Residue Changes in a Minibinder Against a Proteinase Inhibitor

The target is the intracellular proteinase inhibitor from Fontibacillus, possibly one domain of it. Every structure and every binding outcome described here is computed from modeled complexes, not measured.

Target sequence: MKNILILLLITIFGIQFSESEQTALVKTNALPLATSENELFSVNIVVPEAVEANESFTINVELNNLTERAIEITTGDPVFYYLVRDSSGKTMNTITRKDVGIVQLLEKKDALTEKYPYRLKKPGVYEISAVAEFSLHVGDGKSRAYKMETDWKKIKVIE

Starting minibinder, 65 residues: MRKRKTITIKVINGKPVAVDSDGERYPIARDDDGRIYFKSPDGRLYLIFPASSKKFDFPPNLLKL

The two are predicted to dock like this:
């Protein structure tokens, strides 16, 4: 177990004594990386409610920085990969990533957005979810990887 | 406006290297868990997510990064 976050928590804990009513704000150099990625980021997916079979539609996704701090993140290209499942629960992965890494600054309260064209051959009801995969440096200076999955959204494919 | 740097994995002289958009080269390696990272000039290690880690013969020597 790495205890570097414990050392940072002790430092931030001292600061929090002076500003107790501001403890709801999460800072990047201590508590946010110790508690969970859900306190630093959120992910969202939007798909149409219904589409025609074999017609291209757009899956829209975003990774939001929920904090008041700019956070440098590292991702692949694309950032998200997609899970598509049919009514029987059979799941398909949809993504081919490039052989790259993307280092970018995600500003406070800003988002990374992606649009992914997709299509489904057969009529039916499907569910789609997306997973953001990224890394960032934590308090010990080491890079850590995170995966954040959106809710599953239903889409009806009609003839 | 976002500050964005793309790091491309290339093979130069038979070895995989990370190359940024300005042509700067960085060492790249695989750790014991199979994760791929490159070392920036300031000494920081960056975890990246390439298409397939098996496409490149990444060195496993973490002590030299």
């Amino acid at each position: 177990m790495k205890n570097i976050l414990i050392l940072l928590l002790i430092t931030i804990f001292g600061i929090q004594f002076s500003e107790s009513e501001q403890t709801a704000l999460v800072k990047t150099n201590a508590l946010p990386l110790a508690t969970s990625e859900n306190e630093l980021f959120s992910v969202n997916i939007v798909v149409p409610e219904a589409v025609e079979a074999n017609e291209s539609f757009t899956i829209n996704v975003e990774l939001n920085n929920l904090t008041e701090r700019a956070i440098e993140i590292t991702t692949g290209d694309p950032v998200f990969y997609y899970l598509v499942r049919d009514s029987s629960g059979k799941t398909m992965n949809t993504i081919t990533r490039k052989d790259v890494g993307i280092v970018q600054l995600l500003e406070k309260k800003d988002a990374l957005t992606e649009k992914y064209p997709y299509r489904l051959k057969k009529p039916g009801v499907y569910e789609i979810s997306a997973v953001a995969e990224f890394s960032l440096h934590v308090g010990d200076g080491k890079s850590r990887a995170y995966k954040m999955e959106t809710d599953w959204k239903k889409i009806k494919v009609i003839e | 406006m976002r500050k964005r740097k793309t790091i491309t994995i290339k093979v130069i002289n038979g070895k995989p290297v990370a190359v940024d958009s300005d042509g700067e080269r960085y060492p790249i390696a695989r750790d014991d868990d199979g994760r791929i990272y490159f070392k920036s000039p300031d000494g920081r290690l960056y975890l990246i997510f390439p298409a397939s880690s098996k496409k490149f013969d990444f060195p496993p020597n973490l002590l030299k990064l």

The starting design lays its first strand along target residues 99 to 105. The backbones of binder K3, K5, I7 and I9 pair with those of target L105, V103, G101 and D99. The binder's last strand, R44 to L47, runs by target H137, S135 and S143. The loop that follows places F49 against T75, E133, F134, S135 and A145, while K55 forms a salt bridge with D99. This design is the first baseline.

1. The first design carries K3A, K5P and I9L, all at the first strand. In the baseline, K3 and K5 pair through their backbones with target L105 and V103; I9 pairs with D99 and also rests against it. Predicted affinity decreases sharply, and the baseline stays. The model finds no dependable placement for the variant. Proline has no backbone N-H to offer a hydrogen bond, so K5P probably disturbs the strand pairing, though the other two mutations may contribute.

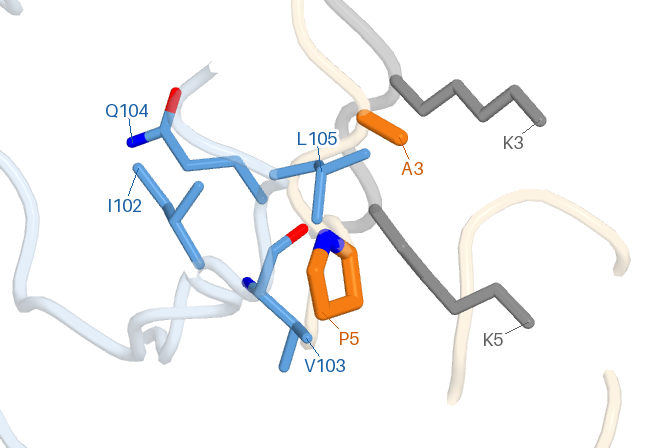
K3A and K5P on the binder's first strand, near target I102, V103, Q104 and L105; old side chains are gray, new ones orange and target residues blue. Each close-up shows one of several predicted models, with close polar atoms joined by dashes; the text goes by what most predictions agree on, which may be fewer bonds.

2. The next design combines R2W, L45I and F49Q. R2 forms a salt bridge with target D110 and a hydrogen bond to the backbone of A111. L45 uses its backbone to reach H137, and F49 covers the T75, E133 to S135 and A145 surface. The result is a large decrease in predicted affinity, so the baseline is kept. No reliable pose emerges. Tryptophan cannot replace the charge of R2, and glutamine is a polar substitute for an aromatic ring; either could matter.

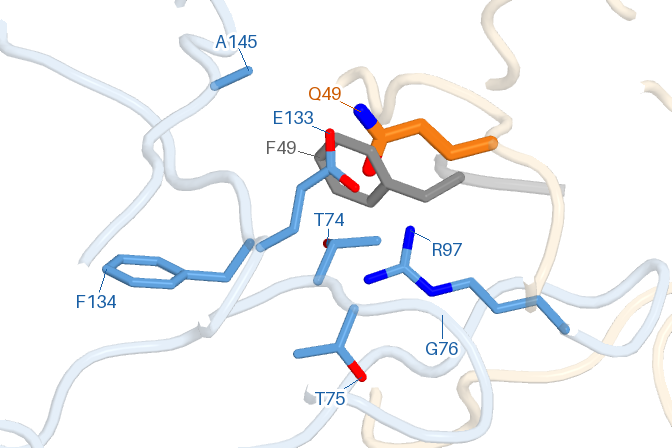
F49Q in the binder loop, near target T74, T75, G76, R97, E133, F134 and A145.

3. Here A51S and S52R change neighboring loop residues. A51 touches target R97 and hydrogen-bonds to D99 through its backbone, while S52 makes only slight contact with D99. Predicted affinity increases, and this design becomes the baseline. S51 now pairs backbone to backbone with K98. R52 forms a salt bridge with E133, although it also sits near the like-charged R97. The new charge pair with E133 is a plausible source of the gain, but the two mutations are not separated.

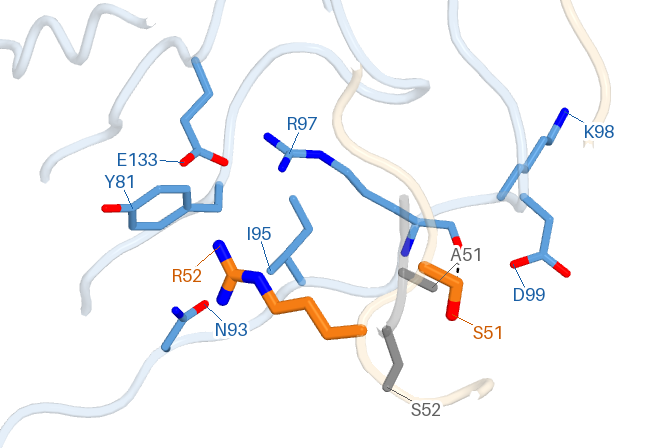
A51S and S52R in the binder loop, near target Y81, N93, I95, R97, K98, D99 and E133.

4. F38S, L45I and F49M come together in this design. F38 rests on target V103, L45 bonds to H137 through its backbone, and F49 holds its broad patch around F134. Predicted affinity falls steeply, leaving the baseline in place. The pose shifts: S38 has no steady contact, I45 meets L31 and S143, and M49 touches only D99. Backbone pairing at K3 and I9 is also lost. The smaller, polar S38 and the non-aromatic M49 may both weaken the hydrophobic contact.

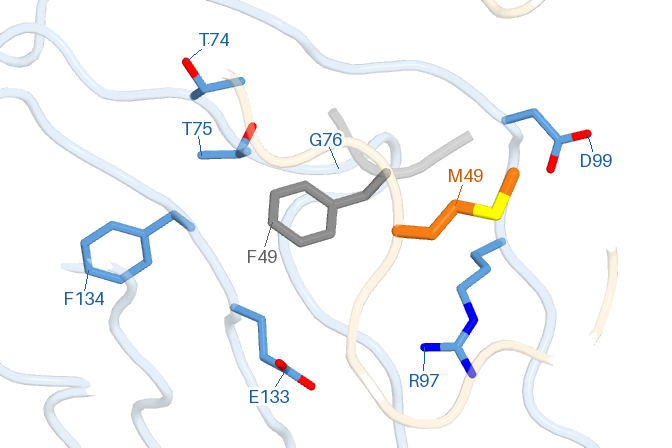
F49M in the binder loop, near target T74, T75, G76, R97, D99, E133 and F134.

5. This design has L45F, S51K and R52N. L45 reaches H137 through its backbone, S51 pairs with K98, and R52 bridges to E133. Predicted affinity again drops by a large margin, and the baseline is unchanged. F45 keeps the H137 bond, and K51 even adds contacts with R97 and D99, but N52 barely meets D99 and the pose shifts. Losing the charge pair with E133 is a likely factor, though the contacts alone do not account for so large a drop.

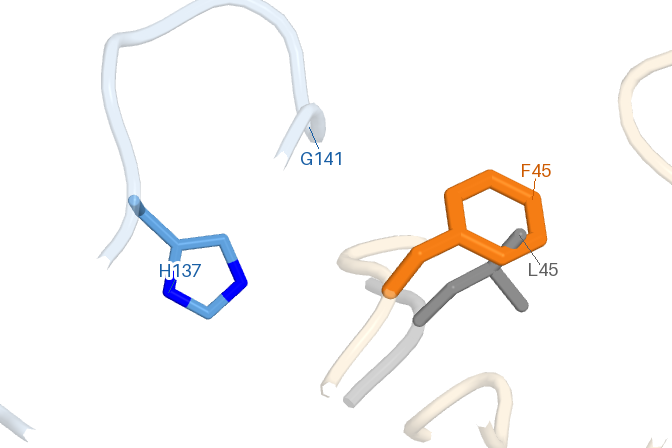
L45F on the binder's last strand, near target H137 and G141.

6. K5R, S21E and L47I are the next mutations. K5 pairs with V103 through its backbone, S21 has no steady target contact, and L47 bonds to S135 and S143 through its backbone while its side chain lies on S135 and A145. Predicted affinity increases, and this design is the new baseline. R5 keeps the pairing and E21 still touches nothing steadily. I47 keeps its backbone bonds and now also touches S143 and R144, while F38 loses V103. The wider contact of I47, still hydrophobic, may help, but the mutations arrive together.

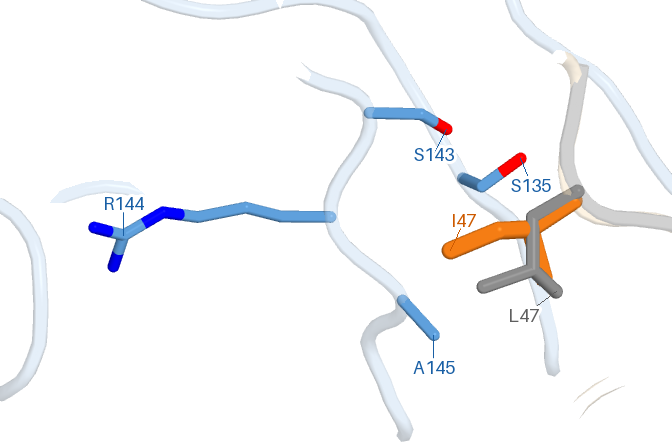
L47I on the binder's last strand, near target S135, S143, R144 and A145.

7. L45Q, K54F and L63I follow. L45 offers H137 a backbone bond; K54 and L63 have no steady target contacts. Predicted affinity is essentially unchanged, so the baseline remains. Q45 gains hydrogen bonds with G141 and S143, and F54 lies against D99. In exchange, R44 loses its bond to H137, I47 its bond to S143, and F56 its contact with D99. The gains and losses may simply offset each other.

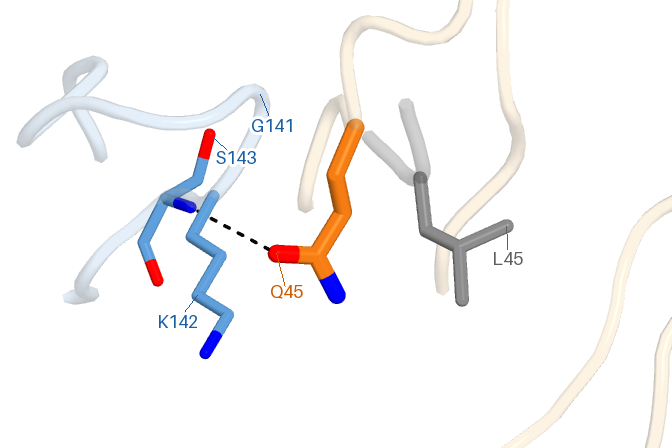
L45Q on the binder's last strand, near target G141, K142 and S143.

8. Only R30V and K55I are changed here. R30 has no steady contact with the target, whereas K55 forms a salt bridge with D99. Predicted affinity decreases greatly, and the baseline stands. I55 touches nothing steadily, and the pose shifts, with R44 trading H137 for a salt bridge to E72. Isoleucine has no charge to pair with D99, which probably contributes to the loss.

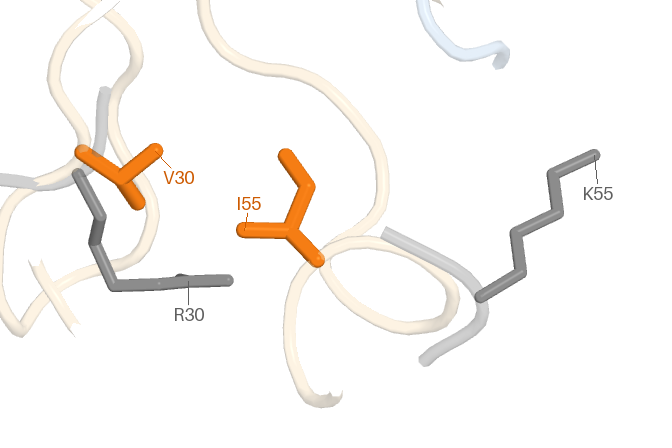
K55I and R30V in the binder, with no target residue close enough to be drawn.

9. L45Q returns, this time with F58L. L45 has its backbone bond to H137, and F58 has no steady target contact. Predicted affinity stays about level, and the baseline is retained. Q45 again bonds with G141 and S143, while the R44 bond to H137 and the I47 bond to S143 disappear. As before, polar gains seem to be balanced by losses next door.

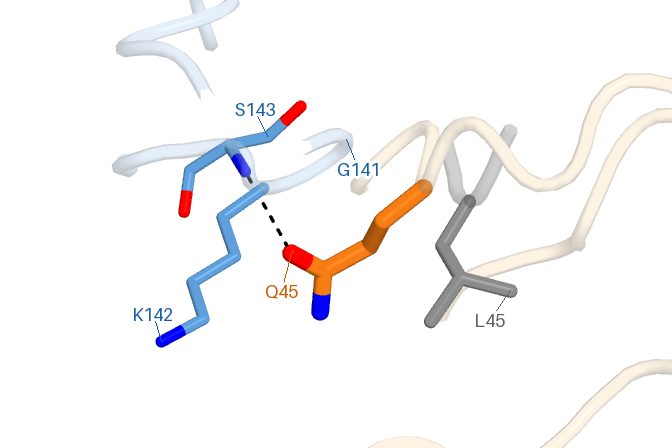
L45Q on the binder's last strand, near target G141, K142 and S143, here alongside F58L.

10. I7L, P50Y and S51N are tested together. I7 pairs with G101 and S51 with K98, both through their backbones, while P50 rests against D99. A large decrease in predicted affinity follows, with no change of baseline. The model offers no trustworthy placement. Tyrosine is much bulkier than proline and may not fit beside D99, but the contacts do not show which mutation is responsible.

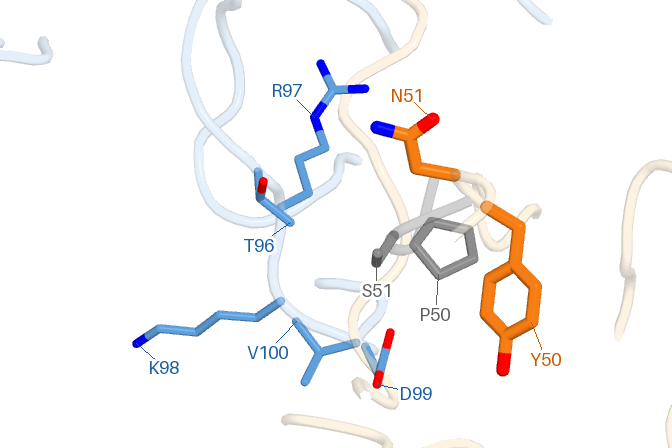
P50Y and S51N in the binder loop, near target T96, R97, K98, D99 and V100.

11. This design joins R44H, P50Y and F56Y. R44 hydrogen-bonds to H137 and lies against it; P50 and F56 both touch D99. Predicted affinity is much lower, and the baseline holds. Again the pose cannot be trusted. Histidine is shorter than arginine and may reach H137 less well, though P50Y is present here too and the effects cannot be divided.

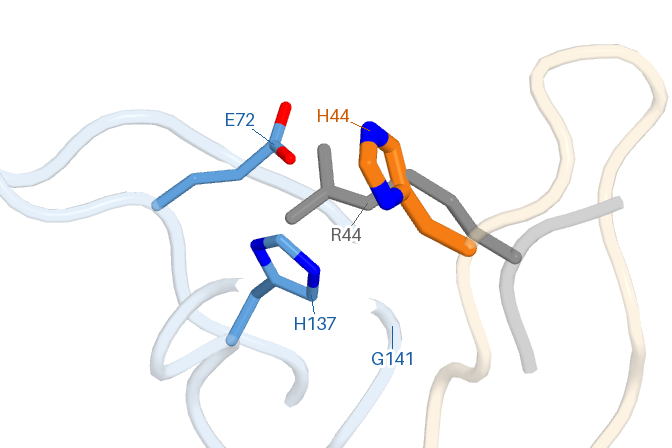
R44H on the binder's last strand, near target E72, H137 and G141.

12. I9N and K55Y alter two residues that meet D99: I9 by backbone pairing and side-chain contact, K55 by a salt bridge. Predicted affinity decreases strongly, so the baseline carries on. No firm pose results. Tyrosine, like the isoleucine tried earlier at position 55, lacks the positive charge that pairs with D99, and this may be part of the cause.

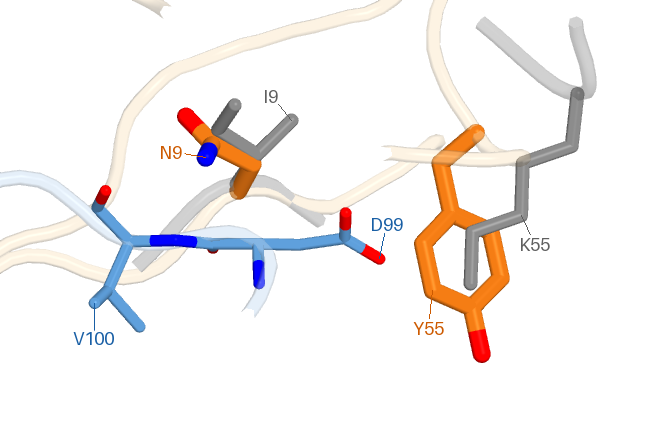
I9N and K55Y in the binder, near target D99 and V100.

13. R5Y, F49Y and F56E make up the next design. R5 pairs with V103 through its backbone, F49 spans the patch around F134, and F56 touches D99. Predicted affinity drops far below that of the baseline, which is kept. The binder's placement is uncertain in the model. Glutamate at position 56 would bring a negative charge toward the negative D99, a likely source of repulsion.

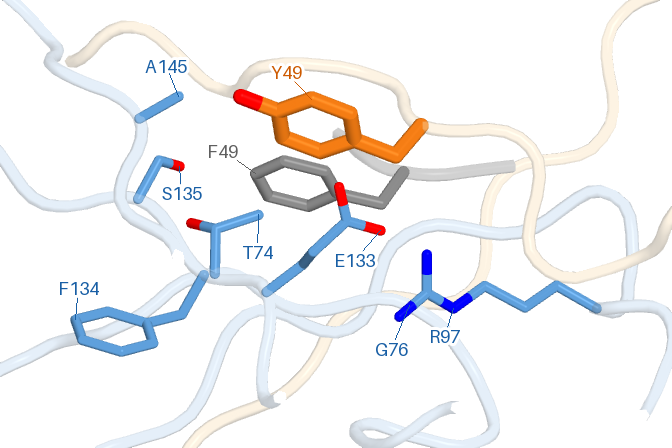
F49Y in the binder loop, near target T74, G76, R97, E133, F134, S135 and A145.

14. R5E, I47Q and S51M are combined. R5 and S51 pair through their backbones with V103 and K98, while I47 lies across S135, S143, R144 and A145. The outcome is a marked decrease in predicted affinity, and the baseline remains. The model does not settle on a pose. Glutamine is polar where leucine and isoleucine are hydrophobic, so it may suit the contact with A145 less well.

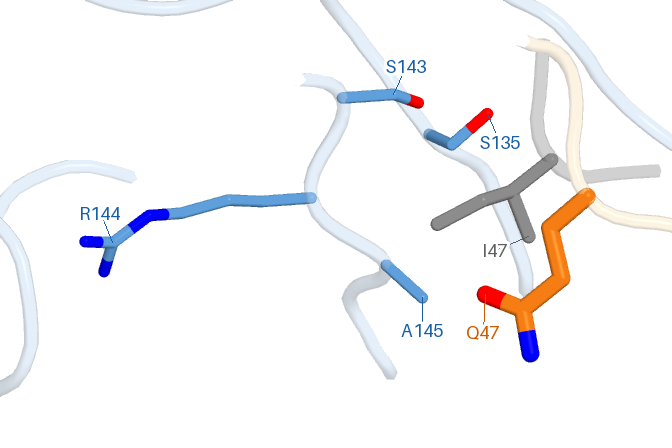
I47Q on the binder's last strand, near target S135, S143, R144 and A145.

15. R35L, I47M and F49H change three residues that all touch A145; I47 and F49 also share contact with S135. Predicted affinity decreases heavily, and the baseline is not replaced. No convincing pose is found. Histidine is aromatic but smaller and more polar than phenylalanine, which may weaken the contact around F134, though the other mutations could also be at fault.

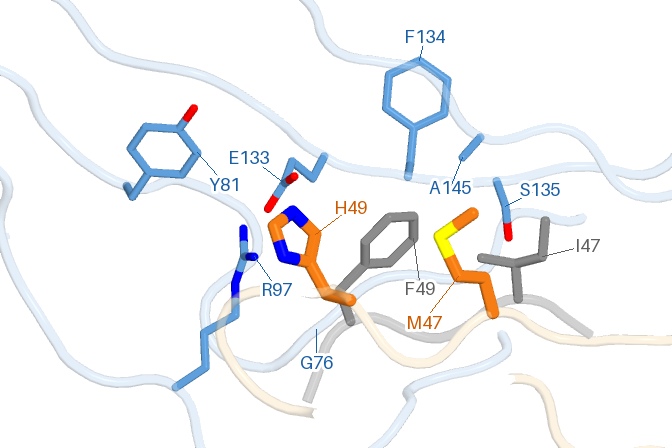
I47M and F49H in the binder, near target G76, Y81, R97, E133, F134, S135 and A145.

16. The last design holds R5E, R44K and F49M. R5 pairs with V103, R44 bonds to and lies on H137, and F49 covers its usual patch. Predicted affinity is sharply reduced, and the baseline stays. The modeled placement is unreliable. R44K preserves the positive charge, so loss of charge there is not the explanation; R5E reverses a charge, and F49M removes an aromatic ring, either of which may be harmful.

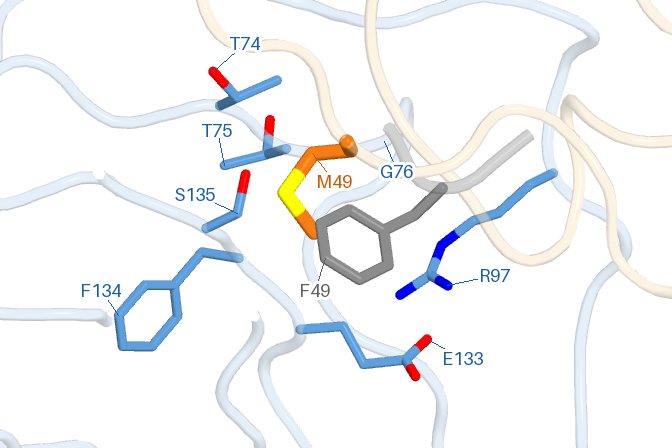
F49M in the binder loop, near target T74, T75, G76, R97, E133, F134 and S135.

The best design overall is therefore the one from paragraph 6, which differs from the start by K5R, S21E, L47I, A51S and S52R: MRKRRTITIKVINGKPVAVDEDGERYPIARDDDGRIYFKSPDGRLYIIFPSRSKKFDFPPNLLKL

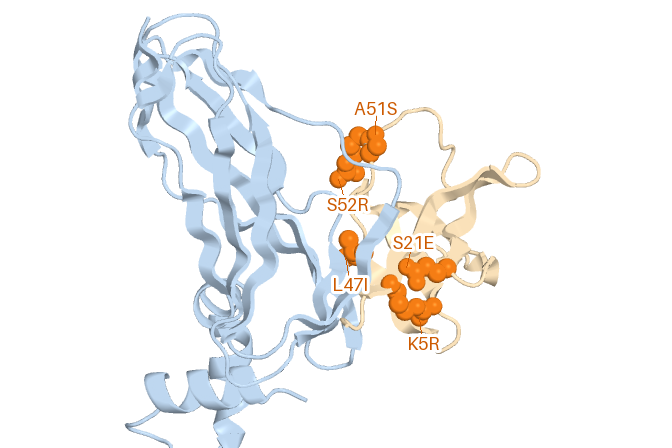
The whole final complex, with the target pale blue, the binder pale orange and the side chains that differ from the start shown as orange spheres.

What this target wants, as far as the predictions show, is a binder strand paired along D99 to L105, a second strand beside S135, H137 and S143, and a loop that covers F134 and meets D99. At position 5, lysine and arginine both appear in well-ranked designs, while proline, tyrosine and glutamate appear only in poor ones. Position 47 favors leucine or isoleucine over glutamine or methionine. Position 49 favors phenylalanine: glutamine, methionine, tyrosine and histidine all accompany large losses, though never alone. Position 55 favors a positive charge facing D99, since both uncharged replacements coincide with large losses. Position 45 is more forgiving, accepting leucine or glutamine, although isoleucine and phenylalanine occur only in poor designs. Serine at 51 with arginine at 52 is favored as a pair; the bridge from R52 to E133 is not among the final model's steady contacts, so its role remains open. The predictions advise against proline in the pairing strand, an acid beside D99 and tyrosine at position 50, with the caution that each was tried only in combination.